Q: The target is the bifunctional 4-hydroxy-2-oxoglutarate aldolase/2-dehydro-3-deoxy-phosphogluconate aldolase from the Terrabacteria group.

Target sequence: MYRWEITRAALAQRVFAIVRSKTYDEASATADTLLSAGVTSLEISLTTPFALEAVTTLTRELGDDAVIGAGTVLDAVSARMAVDAGARFLVSPSLDAEVIRTGHRYGIPVFPGVSTPTEMVRALELGADALKLFPASAYGPSWLKDVRAALPHAPLLPTGGVTVESAPEWIAAGAVAVGMGSALSEGDRDTVAKRAAELLTRLADAAPDGRTDKSGEAGPYDD

Starting minibinder: GLPDLPPLDDPEVKQALKDQLVDYEDFLDEMGIKATPAVLARYEQDFRQDIPAKEQLRAEAAARQ

This is the structural model for those sequences.
Amino acid sequence: MYRWEITRAALAQRVFAIVRSKTYDEASATADTLLSAGVTSLEISLTTPFALEAVTTLTRELGDDAVIGAGTVLDAVSARMAVDAGARFLVSPSLDAEVIRTGHRYGIPVFPGVSTPTEMVRALELGADALKLFPASAYGPSWLKDVRAALPHAPLLPTGGVTVESAPEWIAAGAVAVGMGSALSEGDRDTVAKRAAELLTRLADAAPDGRTDKSGEAGPYDD
Amino acid sequence: GLPDLPPLDDPEVKQALKDQLVDYEDFLDEMGIKATPAVLARYEQDFRQDIPAKEQLRAEAAARQ
């Protein structure tokens, strides 16, 4: 898969779930609960003990049934280690050119953290595959809508404080997808399954239905 | 470092870009992005980078076996 295809797969449900746990066993149980609930895009935070082992195990077991990424990737060394572990995408709360270059060296999409239009422009110039708007709780969907009027090509991923109730509002305002942690994953398996089903339906309903019709015209690569 | 990028006028590169363009434009629509000349220039550059990057990843995966 090319980077844009991996990005599309990672964001297909309009949500990626963030697994950040105090122990490996807790992270493994959370990931299993989310996957069983039908969430197919997971970011394993590197702040989790043995996170890279979790990435390797999940990627190997699931193959194409899920897209497993690494989060809190703060530097090139962590990026390279996450790629080696089998991470399909890299996420960070910050914008570091060397994380982007490292992921791209191996055909892996990278979603750096941004908070301002200047950082958004810089991340796009560096080739970021999508932009994590972090922390989203410092902003609101109307702010994102206004920013996208000026930067309509910025693929934004609000993350941090996003709830089941606010996630569809972010998507309706023009976010590509949202990142969600405990607001999605907390509770027992039945609770998470019901929440995920409701969330995924609401995100699909909120998504923009835009299309450009180019039938009858020669494409830019036609001879 | 990465190997040299394949030239954009390479017939295989041009054919691959043409073959996936409709799917890529659908992806841009899903993301709410217009397919402007600048966006398509990025698509071309990203694709050219991905060819050697995939070869690098495949070679390293084989070495781990």

A: The structures here are computed, so every binding effect is a prediction rather than a measurement.

Q: The first step changes the binder's lysine 14 to asparagine, aspartate 23 to isoleucine and isoleucine 33 to serine. Is that bad news?

A: Yes, very bad news for predicted binding. In the binder's first helix, Lys14 forms a salt bridge with target Asp223 and Asp23 grazes target Trp4 and Arg8, while loop residue Ile33 rests on target His153 and Pro155. The variant has no reliable placement. Losing a charge pair or hydrophobic cover could matter, but no mutation can be singled out.

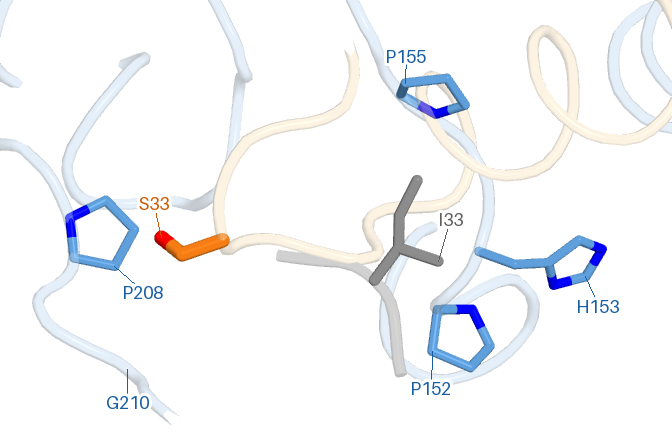
Isoleucine 33 to serine, overlaid on the earlier pose, with the old side chain gray, the new one orange and target residues, including His153 and Pro155, blue. In every panel, a dashed line is a polar contact in that particular model; some don't hold up in repeat predictions, and the text doesn't count them.

Q: Does methionine 31 to leucine raise, lower or preserve predicted binding?

A: It lowers it. Met31, ending the binder's first helix, lies against target Pro155 and Val176, whereas leucine keeps only Val176. A shorter, branched side chain may be unable to span this patch.

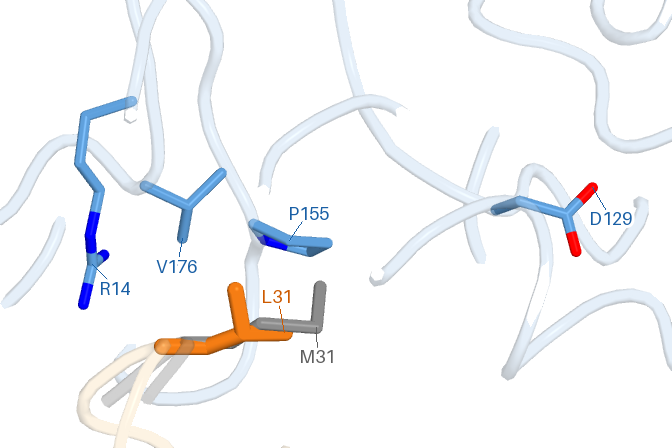
Methionine 31 to leucine, beside target Pro155 and Val176.

Q: How does tyrosine 24 to phenylalanine affect recognition of the target?

A: Predicted recognition suffers badly. The binder's Tyr24, in the first helix, leans on target Trp4. Phenylalanine keeps the ring, yet no dependable complex emerges. The hydroxyl seems to matter, though the contacts don't show why.

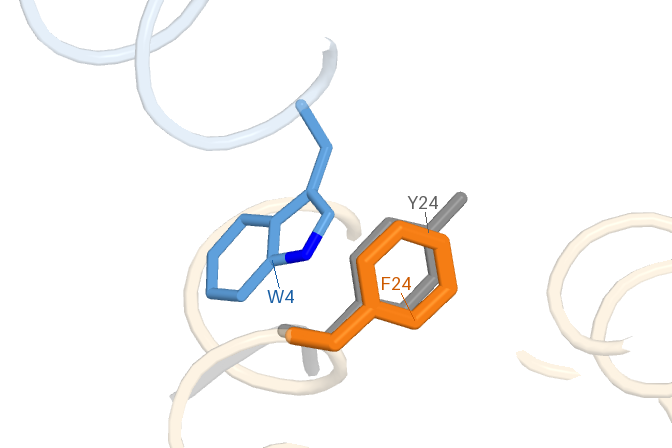
Tyrosine 24 to phenylalanine, next to target Trp4.

Q: Do leucine 2 to isoleucine, aspartate 29 to proline and glutamine 56 to glutamate damage binding?

A: They do, severely, in the prediction. Binder Leu2, in the opening loop, meets target Arg105, and Gln56, in the second helix, meets target Tyr106. Binder Asp29 touches target Arg211 and hydrogen-bonds to the Thr212 backbone. The variant's position is uncertain. Proline may distort the first helix, but it isn't tested alone.

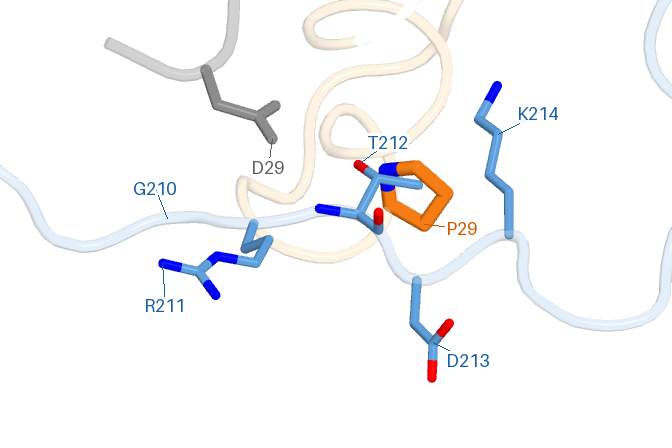
Aspartate 29 to proline, overlaid on the earlier pose near target Arg211 and Thr212.

Q: True or false: leucine 17 to tyrosine, lysine 18 to glutamate and glutamine 56 to arginine change binding very little.

A: False; predicted binding deteriorates sharply. The binder's first-helix Leu17 and Lys18 both contact target Tyr221, and Lys18 pairs with target Asp222, which glutamate might repel. Arginine also brings a charge near target Tyr106. With no convincing bound arrangement, the cause stays open.

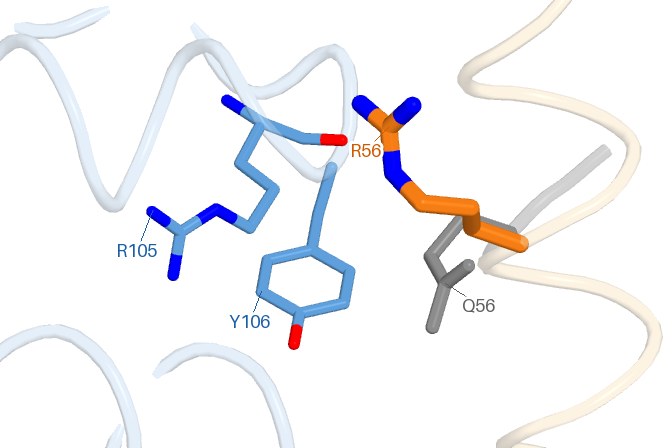
Glutamine 56 to arginine, overlaid on the earlier pose near target Arg105 and Tyr106.

Q: Suppose the only mutation is leucine 17 to tyrosine. Is that an upgrade?

A: No, a large predicted downgrade. Leucine fits against target Tyr221, but with tyrosine the binder finds no clear position, perhaps because the ring is too bulky. This mutation alone could account for the previous step, though that doesn't clear the other two.

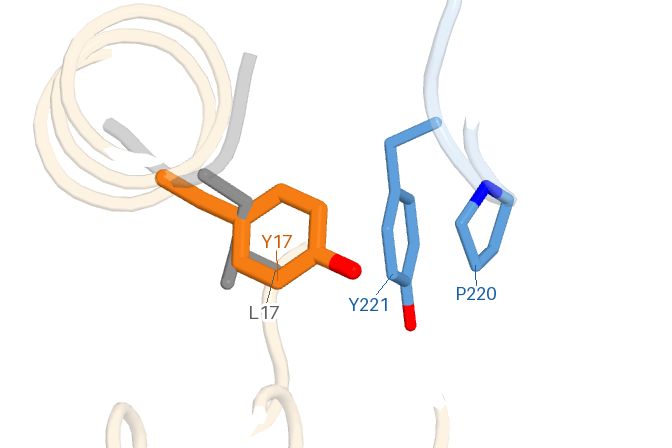
Leucine 17 to tyrosine, beside target Pro220 and Tyr221.

Q: Is phenylalanine 27 to tyrosine bad news for binding?

A: Yes, predicted binding falls steeply. From the first helix, binder Phe27 contacts target Trp4, Thr7 and Arg8. Tyrosine loses Thr7, and elsewhere the bridge from binder Lys18 to target Asp222 disappears. The site may have little room for a polar hydroxyl.

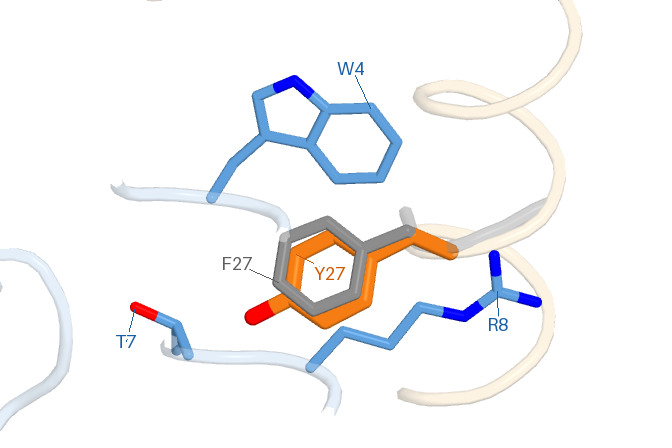
Phenylalanine 27 to tyrosine, among target Trp4, Thr7 and Arg8.

Q: Does tyrosine 43 to phenylalanine raise, lower or preserve binding?

A: It raises predicted binding, and this variant replaces the starting design as the current lead. The second-helix ring trades target Tyr221 for Trp4 as the binder shifts. Binder Asp23, Met31 and Ile33 gain contacts with target Trp4, Arg14 and Val176, respectively, while binder Leu17 and Leu21 let go of target Tyr221. The less polar ring may favor settling around Trp4 over holding the target's tail.

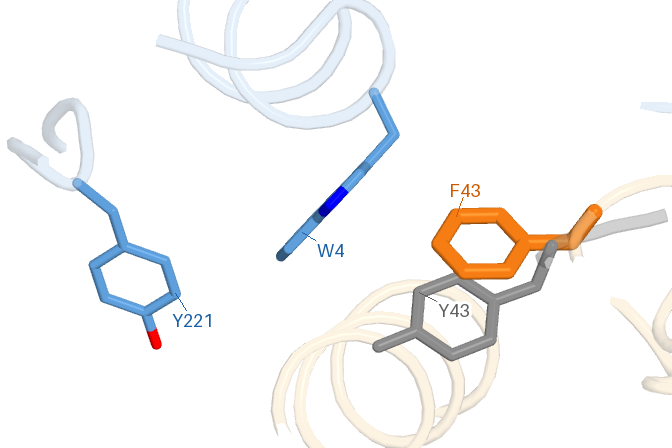
Tyrosine 43 to phenylalanine, with target Trp4 and Tyr221.

Q: What do methionine 31 to valine, alanine 53 to serine and glutamate 60 to glutamine do to recognition?

A: Predicted recognition suffers greatly against the current lead. Valine keeps methionine's contacts with target Arg14 and Val176. In the binder's second helix, Ala53 only skims the target around Tyr106, and serine finds no lasting partner. Binder Glu60 bridges to target Arg80 and touches Tyr106, whereas glutamine hydrogen-bonds to target Tyr2 in a shifted pose. The lost charge pair is one plausible cause.

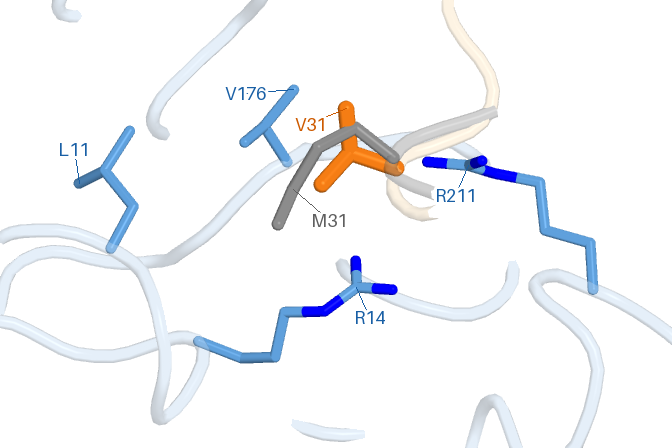
Methionine 31 to valine, near target Arg14 and Val176.

Q: Is binding damaged by glutamate 30 to valine, methionine 31 to histidine and lysine 54 to arginine?

A: It is; modeled binding suffers. The binder's first-helix Glu30 has a salt bridge to target Arg8 and a backbone hydrogen bond to Arg14, and valine keeps neither. Histidine retains methionine's partners. The binder's second-helix Lys54 lies on target Met1 and Tyr2, while arginine keeps Tyr2 and bonds to the Met1 backbone. The pose shifts and binder Asp23 pairs with target Arg8, apparently without making up the loss.

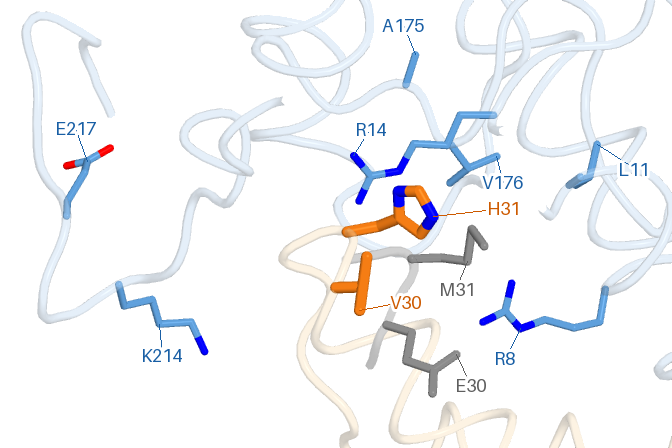
Methionine 31 to histidine and glutamate 30 to valine, near target Arg8, Arg14 and Val176.

Q: True or false: arginine 42 to asparagine, aspartate 46 to tyrosine and alanine 53 to tyrosine make little difference.

A: False; predicted binding is far weaker. All three sit in the binder's second helix. Asparagine loses arginine's hydrogen bonds to the backbone of target Glu125 and Leu126. Binder Tyr46 takes these over but gives up aspartate's salt bridge to target Arg3, and binder Tyr53 holds nothing consistently. The new contacts may be a poor exchange for that bridge.

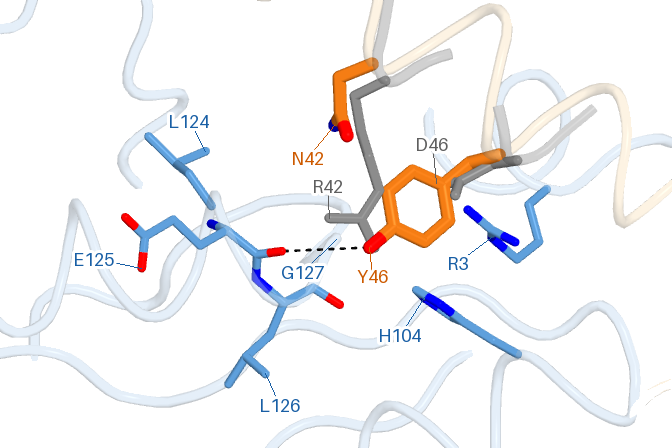
Aspartate 46 to tyrosine and arginine 42 to asparagine, near target Arg3, Glu125 and Leu126.

Q: Would glutamine 20 to tyrosine, aspartate 23 to arginine and alanine 53 to phenylalanine be an upgrade?

A: No, a major predicted downgrade. The binder's first-helix Gln20 touches target Tyr2 and hydrogen-bonds to Trp4, which binder Asp23 also contacts. The variant cannot be placed with confidence. All three replacements are larger and may crowd the interface, and arginine could also repel target Arg8.

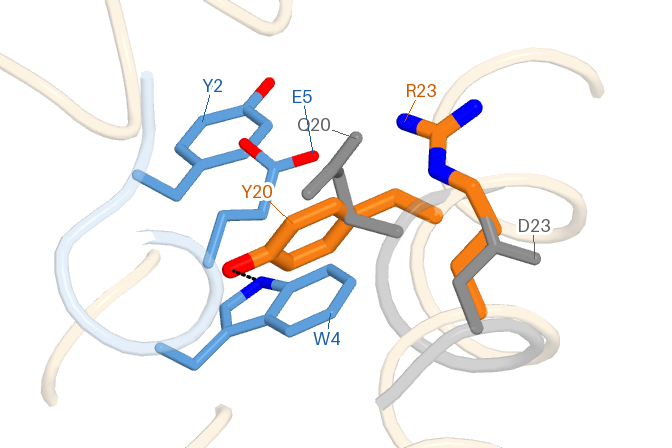
Glutamine 20 to tyrosine and aspartate 23 to arginine, beside target Tyr2, Trp4 and Glu5.

Q: Are phenylalanine 27 to leucine, methionine 31 to aspartate and isoleucine 33 to asparagine bad news?

A: Yes, expected binding drops drastically. The original side chains cover the target from Trp4 and Arg8 across to Val176 and Pro155. Shrinking one and making two polar probably strips away hydrophobic packing, and no trustworthy pose remains.

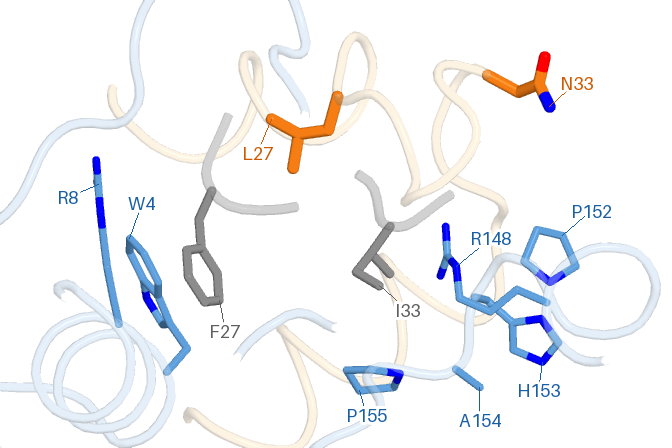
Phenylalanine 27 to leucine and isoleucine 33 to asparagine, overlaid on the earlier pose near target Trp4, His153 and Pro155.

Q: Do glutamine 20 to glycine, phenylalanine 27 to glutamate and glutamate 30 to valine raise, lower or preserve binding?

A: They lower predicted binding greatly. They remove side chains that hold target Trp4 and Arg8, leaving the docking unresolved. Glycine may also loosen the first helix, but the effects can't be separated.

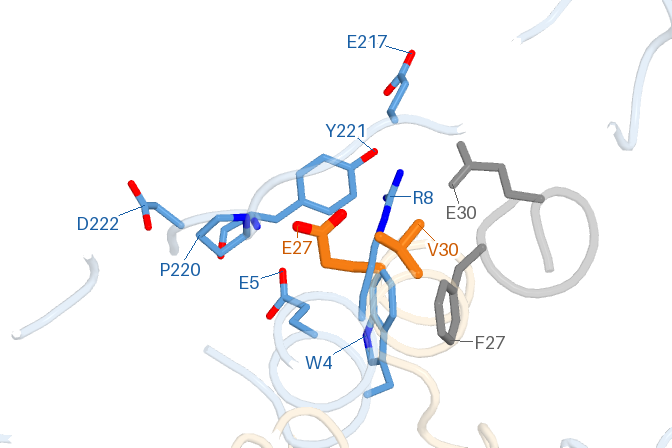
Phenylalanine 27 to glutamate and glutamate 30 to valine, overlaid on the earlier pose near target Trp4 and Arg8.

Q: How does methionine 31 to leucine affect recognition in the current lead?

A: Predicted recognition suffers again. Methionine now reaches target Arg14 and Val176, and leucine keeps only Val176. Methionine's flexibility may give a closer fit. Valine and histidine keep both partners in poorer designs, but their accompanying mutations blur the comparison.

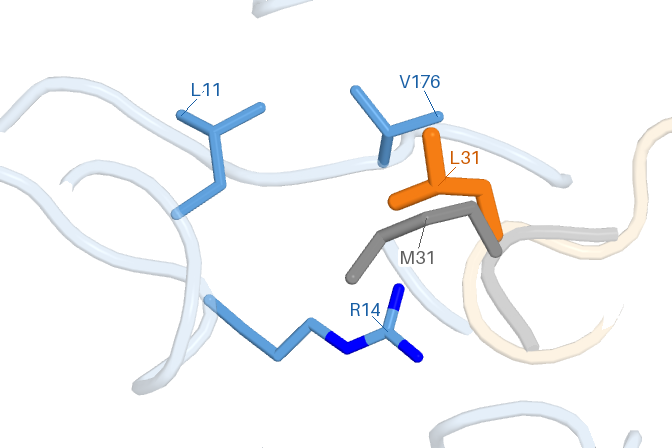
Methionine 31 to leucine, with target Leu11, Arg14 and Val176.

Q: Does lysine 54 to methionine damage binding?

A: It does; computed binding suffers heavily. Both side chains lie against target Met1 and Tyr2. Elsewhere, binder Leu57 loses target Ile108, while binder Asp46 gains packing against target Arg3. Lysine's charge may matter, but these small changes don't explain so large a drop.

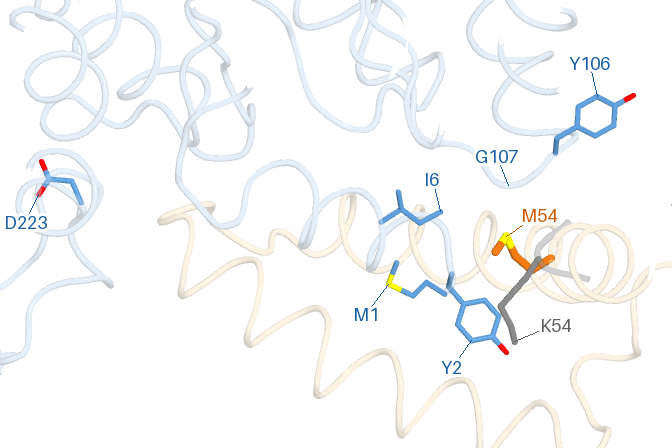
Lysine 54 to methionine, beside target Met1 and Tyr2.

Q: True or false: isoleucine 33 to leucine, lysine 34 to glutamine and phenylalanine 47 to isoleucine change binding very little.

A: False; predicted binding improves, and all three join the current lead. Each position keeps its partners. In the binder's loop, Leu33 covers target His153, Pro155 and Val176, and Gln34 bonds backbone to backbone with target Pro152. In the second helix, Ile47 stays on target Tyr2.

Target Arg3 gains packing from binder Asp46 and a hydrogen bond from binder Gln49, although Asp46 nears the like-charged target Asp129 and a few other contacts vanish. A subtly better fit may be responsible, but no single mutation earns the credit.

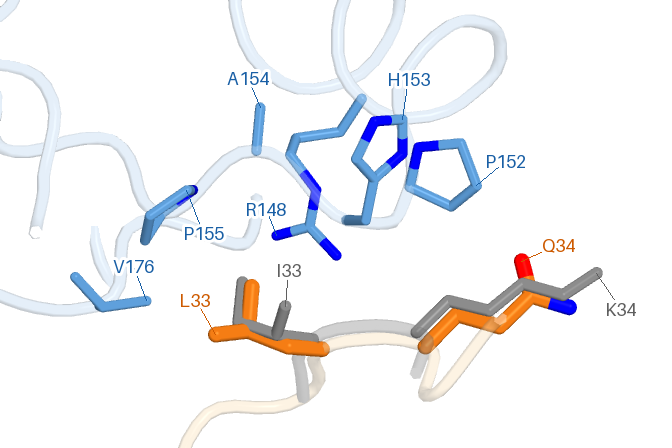
Isoleucine 33 to leucine and lysine 34 to glutamine, near target Pro152, His153, Pro155 and Val176.

Q: Suppose we change glutamine 49 to tryptophan. Is that an upgrade?

A: No, a predicted downgrade. This second-helix position swaps its hydrogen bond to target Arg3 for contact with target His104 and Arg105. Neighboring binder Asp50 also loses its salt bridge, hydrogen bond and packing with Arg3. The big ring seems to disrupt a polar network worth more than the surface it adds.

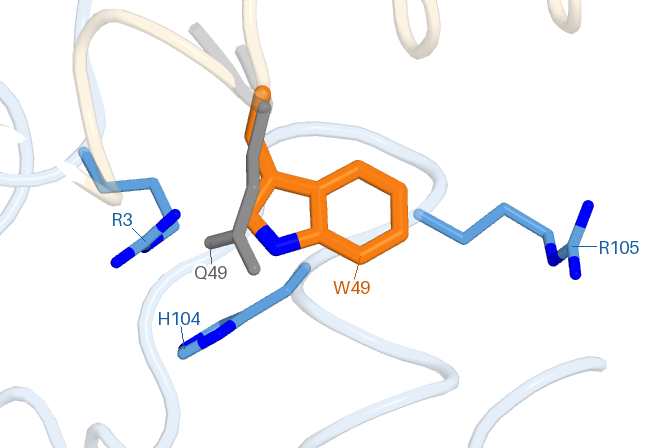
Glutamine 49 to tryptophan, with target Arg3, His104 and Arg105.

Q: Which design comes out best overall?

A: The one combining tyrosine 43 to phenylalanine, isoleucine 33 to leucine, lysine 34 to glutamine and phenylalanine 47 to isoleucine. It is predicted to bind far better than the start, with a confidently modeled interface.

Final sequence: GLPDLPPLDDPEVKQALKDQLVDYEDFLDEMGLQATPAVLARFEQDIRQDIPAKEQLRAEAAARQ

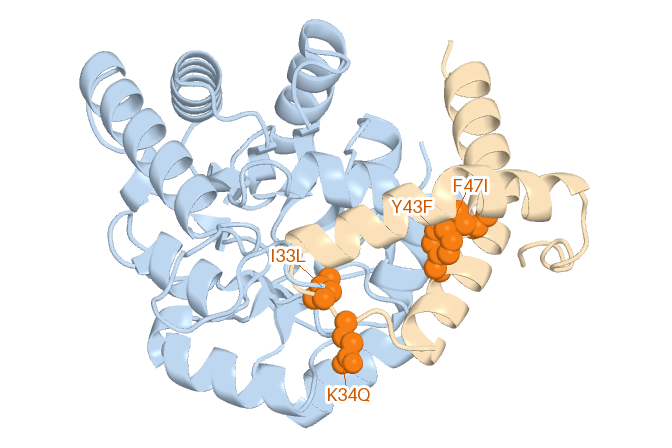
The whole final complex, with the target pale blue, the binder pale orange and side chains that differ from the start as orange spheres.

Q: What does this target want from a binder?

A: The predictions favor a first helix that surrounds target Trp4 with polar Gln20 and Asp23 and aromatic Tyr24 and Phe27, while acidic Glu30 pairs with target Arg8. Flexible Met31 and aliphatic Leu33 on the binder suit the target's Val176 and Pro155 patch, and the loop backbone at 34 holds target Pro152.

Along the second helix, they favor phenylalanine over tyrosine at 43, with Asp46, Gln49 and Asp50 supplying charge and hydrogen bonds to target Arg3. Binder Ile47 and Lys54 cover target Tyr2, and binder Ala53, Gln56 and Leu57 surround target Tyr106. Binder Glu60 and Arg64 complement the charges of target Arg80 and Asp84.

Single mutations argue against tyrosine at binder positions 17 or 27, phenylalanine at 24, leucine at 31, tryptophan at 49 and methionine at 54. Less directly, the combined steps argue against removing salt bridges or making position 33 polar.